User: The target is a DUF1257 domain-containing protein from Thermoproteota.

Target sequence: MVMSHWTVAKVQIKNPNMDLLKKALQIIAKELNVNKVVENYVVHGYRHSQQCQLAIPIRLKYGNGYGVHIDKHGNVNVVVDDHGAPLSSQQFANKLVQYYTALAIMQLAPQLGFQVSQVNELEKGIMIDLVR

Starting nanobody: EVQLQASGGGLVQAGGSLRLSCAASRSIASANSLGWYRQAPGKQRELVASIDILDFTKYPDSVKGRFAISRDNAENTVYLQMNSLKPEDTAVYYCNTRYFSGREFWGQGTQVTVSS

Backbone model:
């Protein structure tokens, strides 16, 4: 019996800034010991596939990586066969939202006259310390 | 585990320039902060320059306008251009990477000596 687990997890981001989304993926890739984020990649599992705009290639039991698919309505989804994977699709989606949001805040802060002094990942989120 | 190798230090006359390099064994593209610190004998290690994942930089007033941090993500290397050097800049210079996980890595350091 095949124990594959093709999953799709919604990312709570709409119409993302693609440069920031890629940087957020680069952070997650580092945590997974993957040195690349690729574009236009077909993610597959045992009997499924999905064309994704961005992906983290990683050898998985039945899959070839975590994909990020943005549909025609701007909805963002993580696509992966996550059987035996280091992160579930939902864990990956949660990290993606957290890093993307932190990067968006870091990008906005100087425009509002703040300097980012420290950024820390905590168990419940990412803390960004701002100074003037 | 990220290993950092700083190089480019040496003896230089006041008013001169040096360029420090820091080679990382793994990707620096995803680091939330890359930095150069220095420590003179009997003093605490202090920040000299930092650059974040969005390329925003920070410098203390003591080096602002004279030092410039940069990075080359393709080569996994961080640089510090040091101009208009003063004897007060004499120190061991250390590179540092900090990741969003809170993990932080330090190089061994390279000596910079500025003679009057």
């Amino acid at each position: 019996m095949v124990m594959s687990h093709w999953t799709v997890a919604k990312v709570q981001i709409k119409n993302p800034n693609m440069d920031l989304l890629k940087k957020a993926l680069q952070i997650i890739a580092k945590e997974l010991n993957v040195n690349k984020v690729v574009e236009n990649y077909v993610v597959h599992g045992y009997r499924h596939s999905q064309q994704c705009q961005l992906a983290i290639p990683i050898r998985l039991k039945y899959g070839n990586g975590y994909g990020v698919h943005i549909d025609k309505h701007g909805n963002v989804n993580v696509v992966v066969d996550d059987h035996g994977a280091p992160l579930s699709s939902q864990q990956f989606a949660n990290k993606l939202v957290q890093y993307y949001t932190a990067l968006a805040i870091m990008q906005l802060a100087p425009q509002l006259g703040f300097q980012v002094s420290q950024v820390n990942e905590l168990e419940k989120g990412i803390m960004i310390d701002l100074v003037r | 585990e990220v290993q950092l190798q700083a190089s480019g230090g040496g003896l230089v006359q006041a008013g001169g320039s040096l360029r420090l390099s820091c080679a990382a064994s793994r990707s620096i593209a995803s680091a939330n902060s890359l930095g150069w610190y220095r420590q003179a004998p009997g003093k605490q290690r202090e920040l000299v320059a930092s650059i974040d994942i969005l390329d925003f930089t920070k410098y203390p007033d003591s080096v602002k306008g004279r030092f410039a941090i940069s990075r080359d993500n393709a080569e996994n290397t961080v640089y510090l251009q040091m101009n208009s050097l003063k004897p007060e800049d004499t120190a061991v210079y250390y590179c540092n990477t900090r990741y969003f996980s809170g993990r932080e890595f330090w190089g061994q350091g390279t000596q910079v000596t500025v003679s009057s």

Expert: All structures and binding outcomes here are predicted, not measured.

User: Numbering each chain sequentially, the first candidate changes binder arginine 98 to glutamine, tyrosine 99 to phenylalanine and serine 101 to threonine. The originals respectively hydrogen-bond to target Val119 and Asn120, touch Lys30 and graze Glu121. What happens?

Expert: Predicted binding is far weaker. No reliable pose emerges, and no single swap can be blamed.

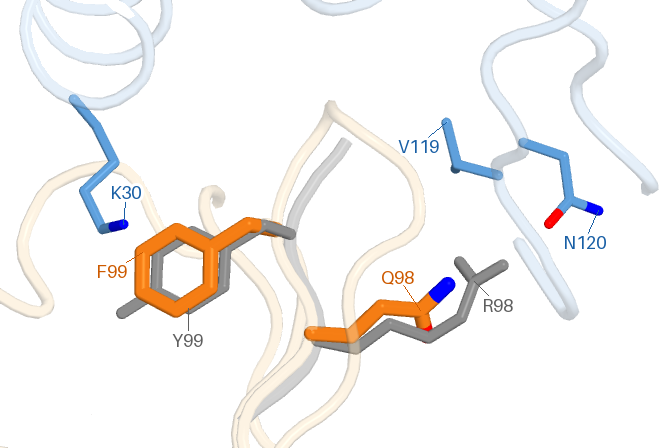
Arginine 98 to glutamine and tyrosine 99 to phenylalanine, overlaid on the earlier pose, with old side chains gray, new ones orange and target Lys30, Val119 and Asn120 blue. These views use one predicted model apiece and draw its polar contacts as dashes; the text goes by what most predictions agree on, which may be fewer bonds.

User: What about arginine 26 to proline, alanine 29 to glycine and phenylalanine 56 to glycine? The originals respectively hydrogen-bond to target Asn33, brush Gln26 and rest against Pro110.

Expert: The combination is predicted to be neutral, so the starting design remains the reference. None of the replacements holds a steady contact, suggesting those interactions are dispensable here.

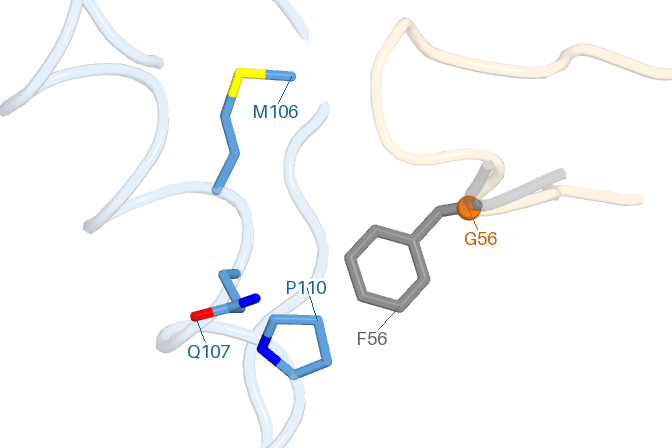
Phenylalanine 56 to glycine, near target Met106, Gln107 and Pro110.

User: And lysine 58 to tyrosine? The lysine touches target Gln115 and hydrogen-bonds to Val116's backbone.

Expert: This is a far poorer predicted binder, with no dependable pose. Tyrosine probably cannot reproduce the flexible lysine's backbone bond.

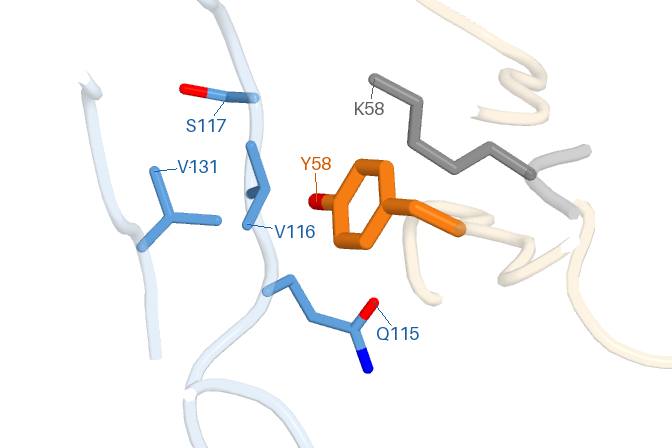
Lysine 58 to tyrosine, near target Gln115 and Val116.

User: Arginine 26 to glutamate, replacing the hydrogen-bond partner of target Asn33?

Expert: The swap is predicted to boost binding and enters the reference. Glutamate forms a salt bridge with target Lys30, so complementary charge is the likely reason.

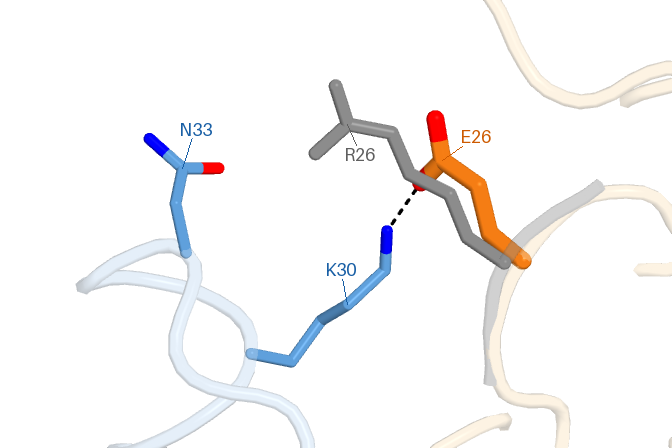
Arginine 26 to glutamate, near target Lys30 and Asn33.

User: How about alanine 29 to serine, asparagine 32 to leucine and phenylalanine 56 to tyrosine? The originals respectively graze target Gln26, hydrogen-bond to Val119's backbone and touch Pro110.

Expert: Predicted binding is stronger, and all three carry forward. Serine still grazes target Gln26, leucine lies against Met106 and Val119, and tyrosine keeps Pro110 while hydrogen-bonding to Gln107's backbone. Either the hydrophobic packing or the new bond could contribute.

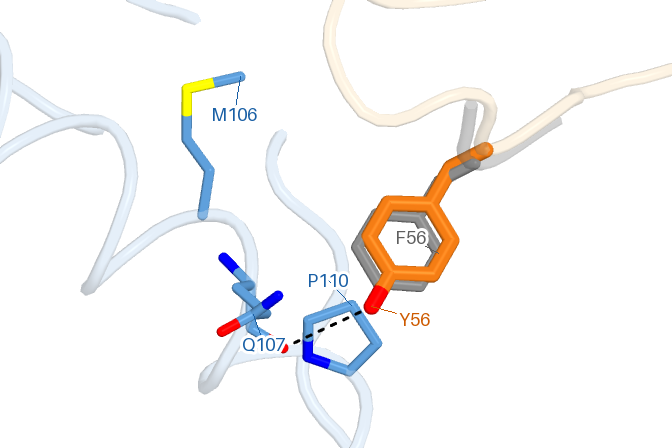
Phenylalanine 56 to tyrosine, near target Met106, Gln107 and Pro110.

User: Phenylalanine 100 to leucine? The ring contacts target Ile27, Tyr99, Met106 and Val119, while its backbone hydrogen-bonds to that of Glu121.

Expert: That is predicted to diminish binding. Leucine keeps the bond and touches target Tyr99, Glu121 and Ile126, but loses Ile27, Met106 and Val119. It seems too small to span this hydrophobic patch.

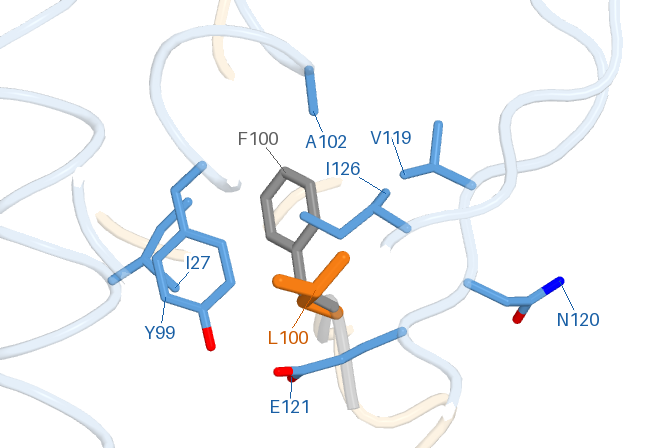
Phenylalanine 100 to leucine, near target Ile27, Tyr99, Val119 and Ile126.

User: Binder Asp52 only brushes target Met106. What does aspartate 52 to asparagine do?

Expert: Predicted binding is about the same, and aspartate stays. Asparagine brushes the same methionine, suggesting the charge matters little.

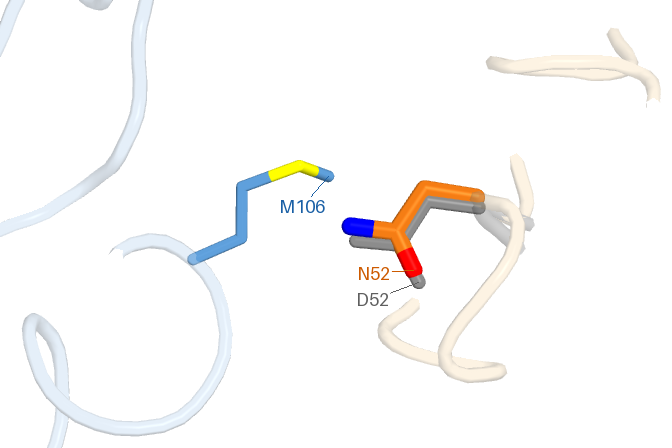
Aspartate 52 to asparagine, beside target Met106.

User: And phenylalanine 100 to tyrosine, where the ring meets target Ile27, Tyr99, Met106 and Val119?

Expert: This candidate is a far poorer predicted binder. Tyrosine keeps most contacts, trading target Met106 for Ile126, which hardly explains the drop. Burying a hydroxyl among nonpolar side chains may be costly.

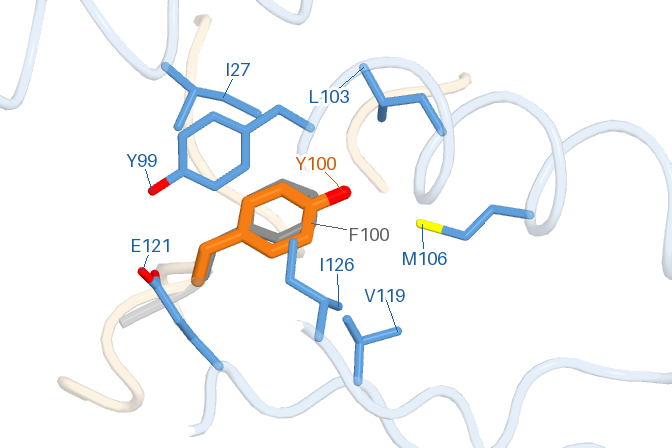
Phenylalanine 100 to tyrosine, near target Ile27, Tyr99, Met106 and Val119.

User: Leucine 54 to valine? The leucine sits against target Lys23, Met106 and Gln107.

Expert: It is predicted to be beneficial, giving a new reference. Valine exchanges target Lys23 for Leu103, and binder Asp52 and Ile53 now press against target Met106. The shorter side chain may let CDR2 settle closer, although binder Tyr56 and Arg98 lose hydrogen bonds to the target's backbone.

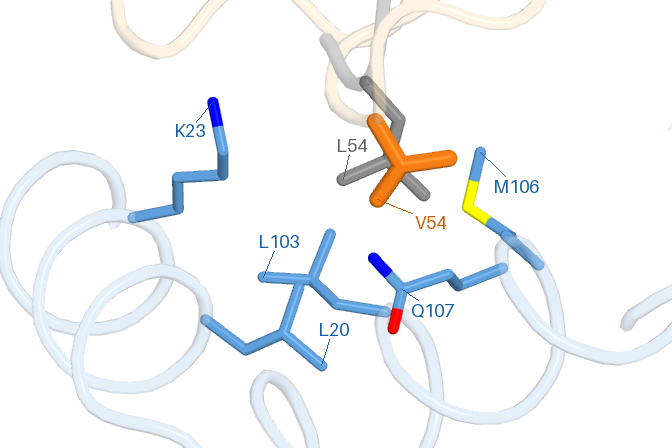
Leucine 54 to valine, near target Lys23, Leu103, Met106 and Gln107.

User: What of serine 29 to glycine, leucine 32 to glutamate and aspartate 55 to serine? The originals respectively skim target Gln26, contact Met106 and Val119, and graze Lys23.

Expert: Together they are predicted to be strongly deleterious, leaving no trustworthy pose. A charge facing hydrophobic residues is a plausible cause, but that swap is not isolated.

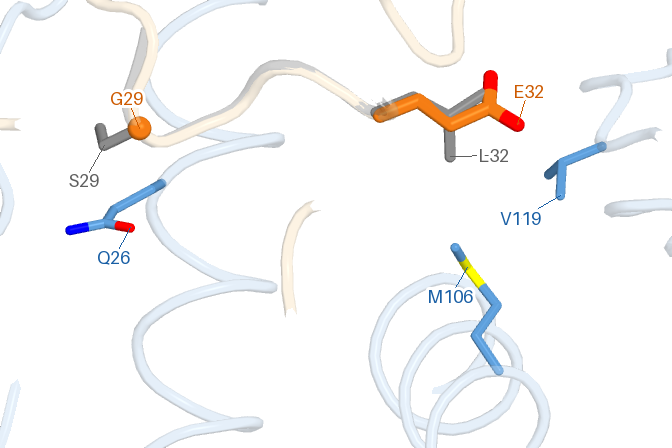
Leucine 32 to glutamate and serine 29 to glycine, overlaid on the earlier pose near target Gln26, Met106 and Val119.

User: Leucine 32 to asparagine, valine 54 to leucine and tyrosine 56 to phenylalanine? Between them, the current residues cover target Leu103, Met106, Gln107, Pro110 and Val119.

Expert: Predicted binding is much weaker with these starting residues restored. Asparagine regains its bond to target Val119, leucine returns to Lys23, and phenylalanine touches Gln107 and Pro110. Binder positions 32 and 53 both lose target Met106, suggesting that packing there outweighs the recovered bond.

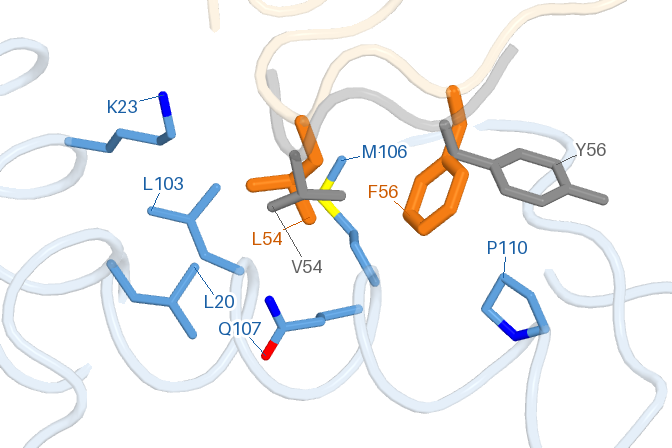
Valine 54 to leucine and tyrosine 56 to phenylalanine, near target Lys23, Met106, Gln107 and Pro110.

User: Isoleucine 53 to phenylalanine? The isoleucine nestles among target Ile27, Leu103 and Met106, and its backbone hydrogen-bonds to Lys23.

Expert: The swap is predicted to diminish binding sharply. No reliable pose remains, perhaps because the ring is too bulky for this space.

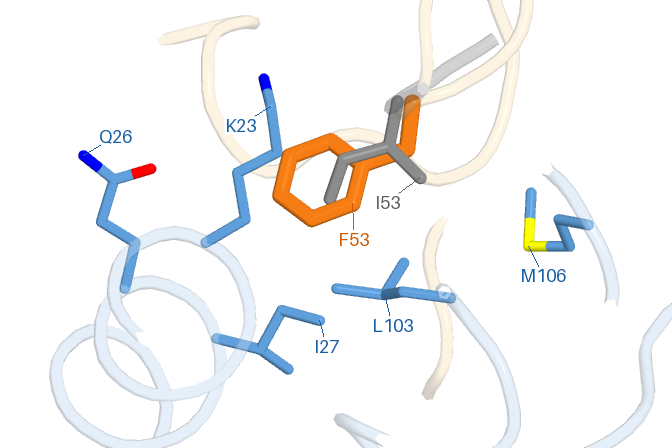
Isoleucine 53 to phenylalanine, near target Ile27, Leu103 and Met106.

User: And isoleucine 53 to glutamate, among those same neighbors?

Expert: It too is a far poorer predicted binder, without a settled pose. Burying a carboxylate there would probably cost hydration with little in return.

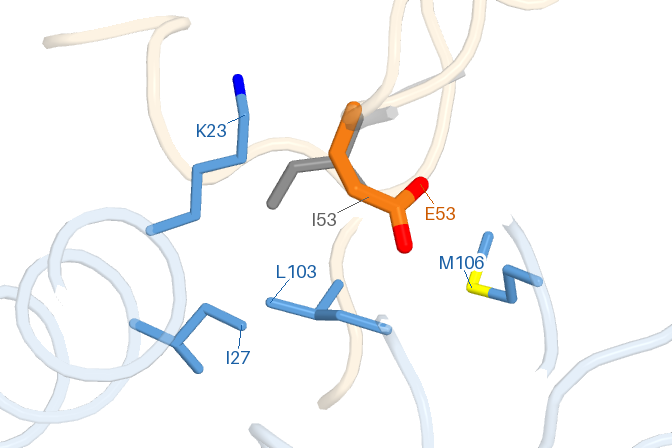
Isoleucine 53 to glutamate, overlaid on the earlier pose near target Ile27, Leu103 and Met106.

User: Consider valine 54 to isoleucine, lysine 58 to tyrosine and phenylalanine 100 to glutamate. Valine touches target Leu103, Met106 and Gln107, lysine bonds to Val116, and phenylalanine now contacts Ile27, Tyr99, Leu103, Val119 and Ile126.

Expert: Predicted binding is far weaker. The nanobody adopts a different pose, with isoleucine near target Arg59, tyrosine against His44 and Arg47, and glutamate grazing Val38 and Glu39. Losing both the lysine and the phenylalanine likely undermines the original site.

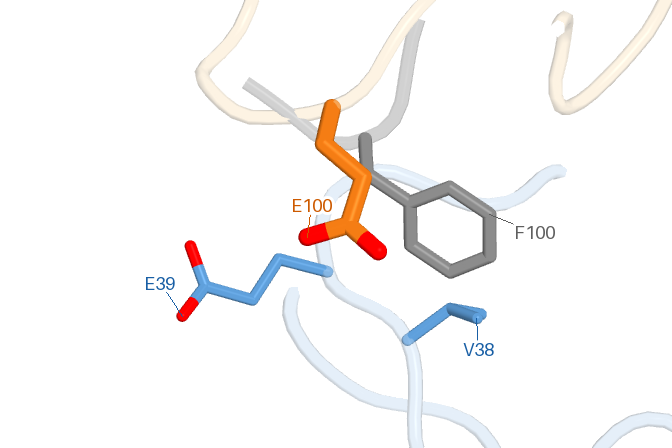
Phenylalanine 100 to glutamate, with the old binder overlaid on the new pose near target Val38 and Glu39.

User: Leucine 32 to proline, isoleucine 53 to methionine and serine 101 to threonine? Leucine meets target Met106 and Val119, isoleucine meets Lys23, Ile27, Leu103 and Met106, and serine skims Glu121.

Expert: The set is predicted to be deleterious. Proline touches target Ile27 instead, methionine loses Met106 and the backbone bond to Lys23, and threonine grazes Glu31 and Glu121. Poorer packing around that Met106 may be responsible, though the swaps cannot be separated.

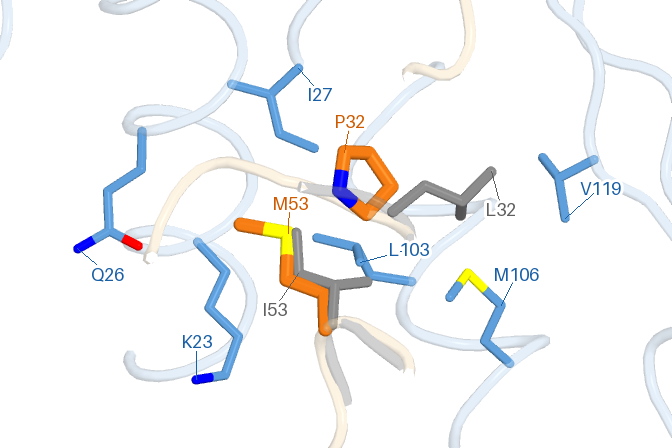
Isoleucine 53 to methionine and leucine 32 to proline, near target Ile27, Leu103, Met106 and Val119.

User: Binder Tyr99 leans on target Lys30. What about tyrosine 99 to leucine?

Expert: It is predicted to be neutral, so tyrosine stays. Leucine makes no lasting target contact, suggesting this position contributes little.

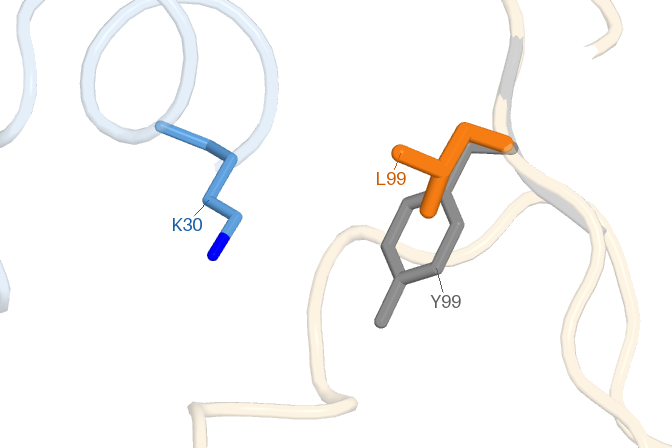
Tyrosine 99 to leucine, beside target Lys30.

User: Which design is best overall?

Expert: The current reference, a far better predicted binder than the start, with a confidently modelled interface. It carries arginine 26 to glutamate, alanine 29 to serine, asparagine 32 to leucine, leucine 54 to valine and phenylalanine 56 to tyrosine.

Final sequence: EVQLQASGGGLVQAGGSLRLSCAASESISSALSLGWYRQAPGKQRELVASIDIVDYTKYPDSVKGRFAISRDNAENTVYLQMNSLKPEDTAVYYCNTRYFSGREFWGQGTQVTVSS

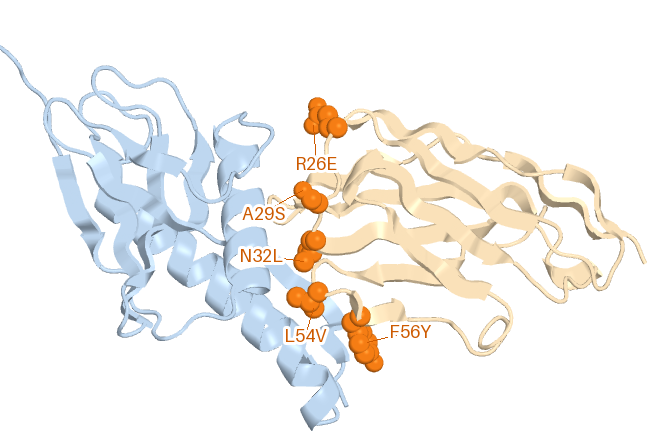
The final complex, with the target pale blue, the binder pale orange and side chains that differ from the start as orange spheres.

User: What does this target want from a binder?

Expert: The predictions favor closely fitted nonpolar side chains over target Ile27, Leu103, Met106 and Val119. On the binder, that means an aromatic ring without a hydroxyl at 100, isoleucine at 53, compact valine at 54 and probably leucine at 32. Around this core, they favor Glu26 pairing with target Lys30, and binder Lys58 reaching the backbone of target Val116.

Binder positions 52 and 99 appear more forgiving. Avoid charge in the hydrophobic patch, an aromatic ring at 53 or 58, and a smaller or more polar side chain at 100.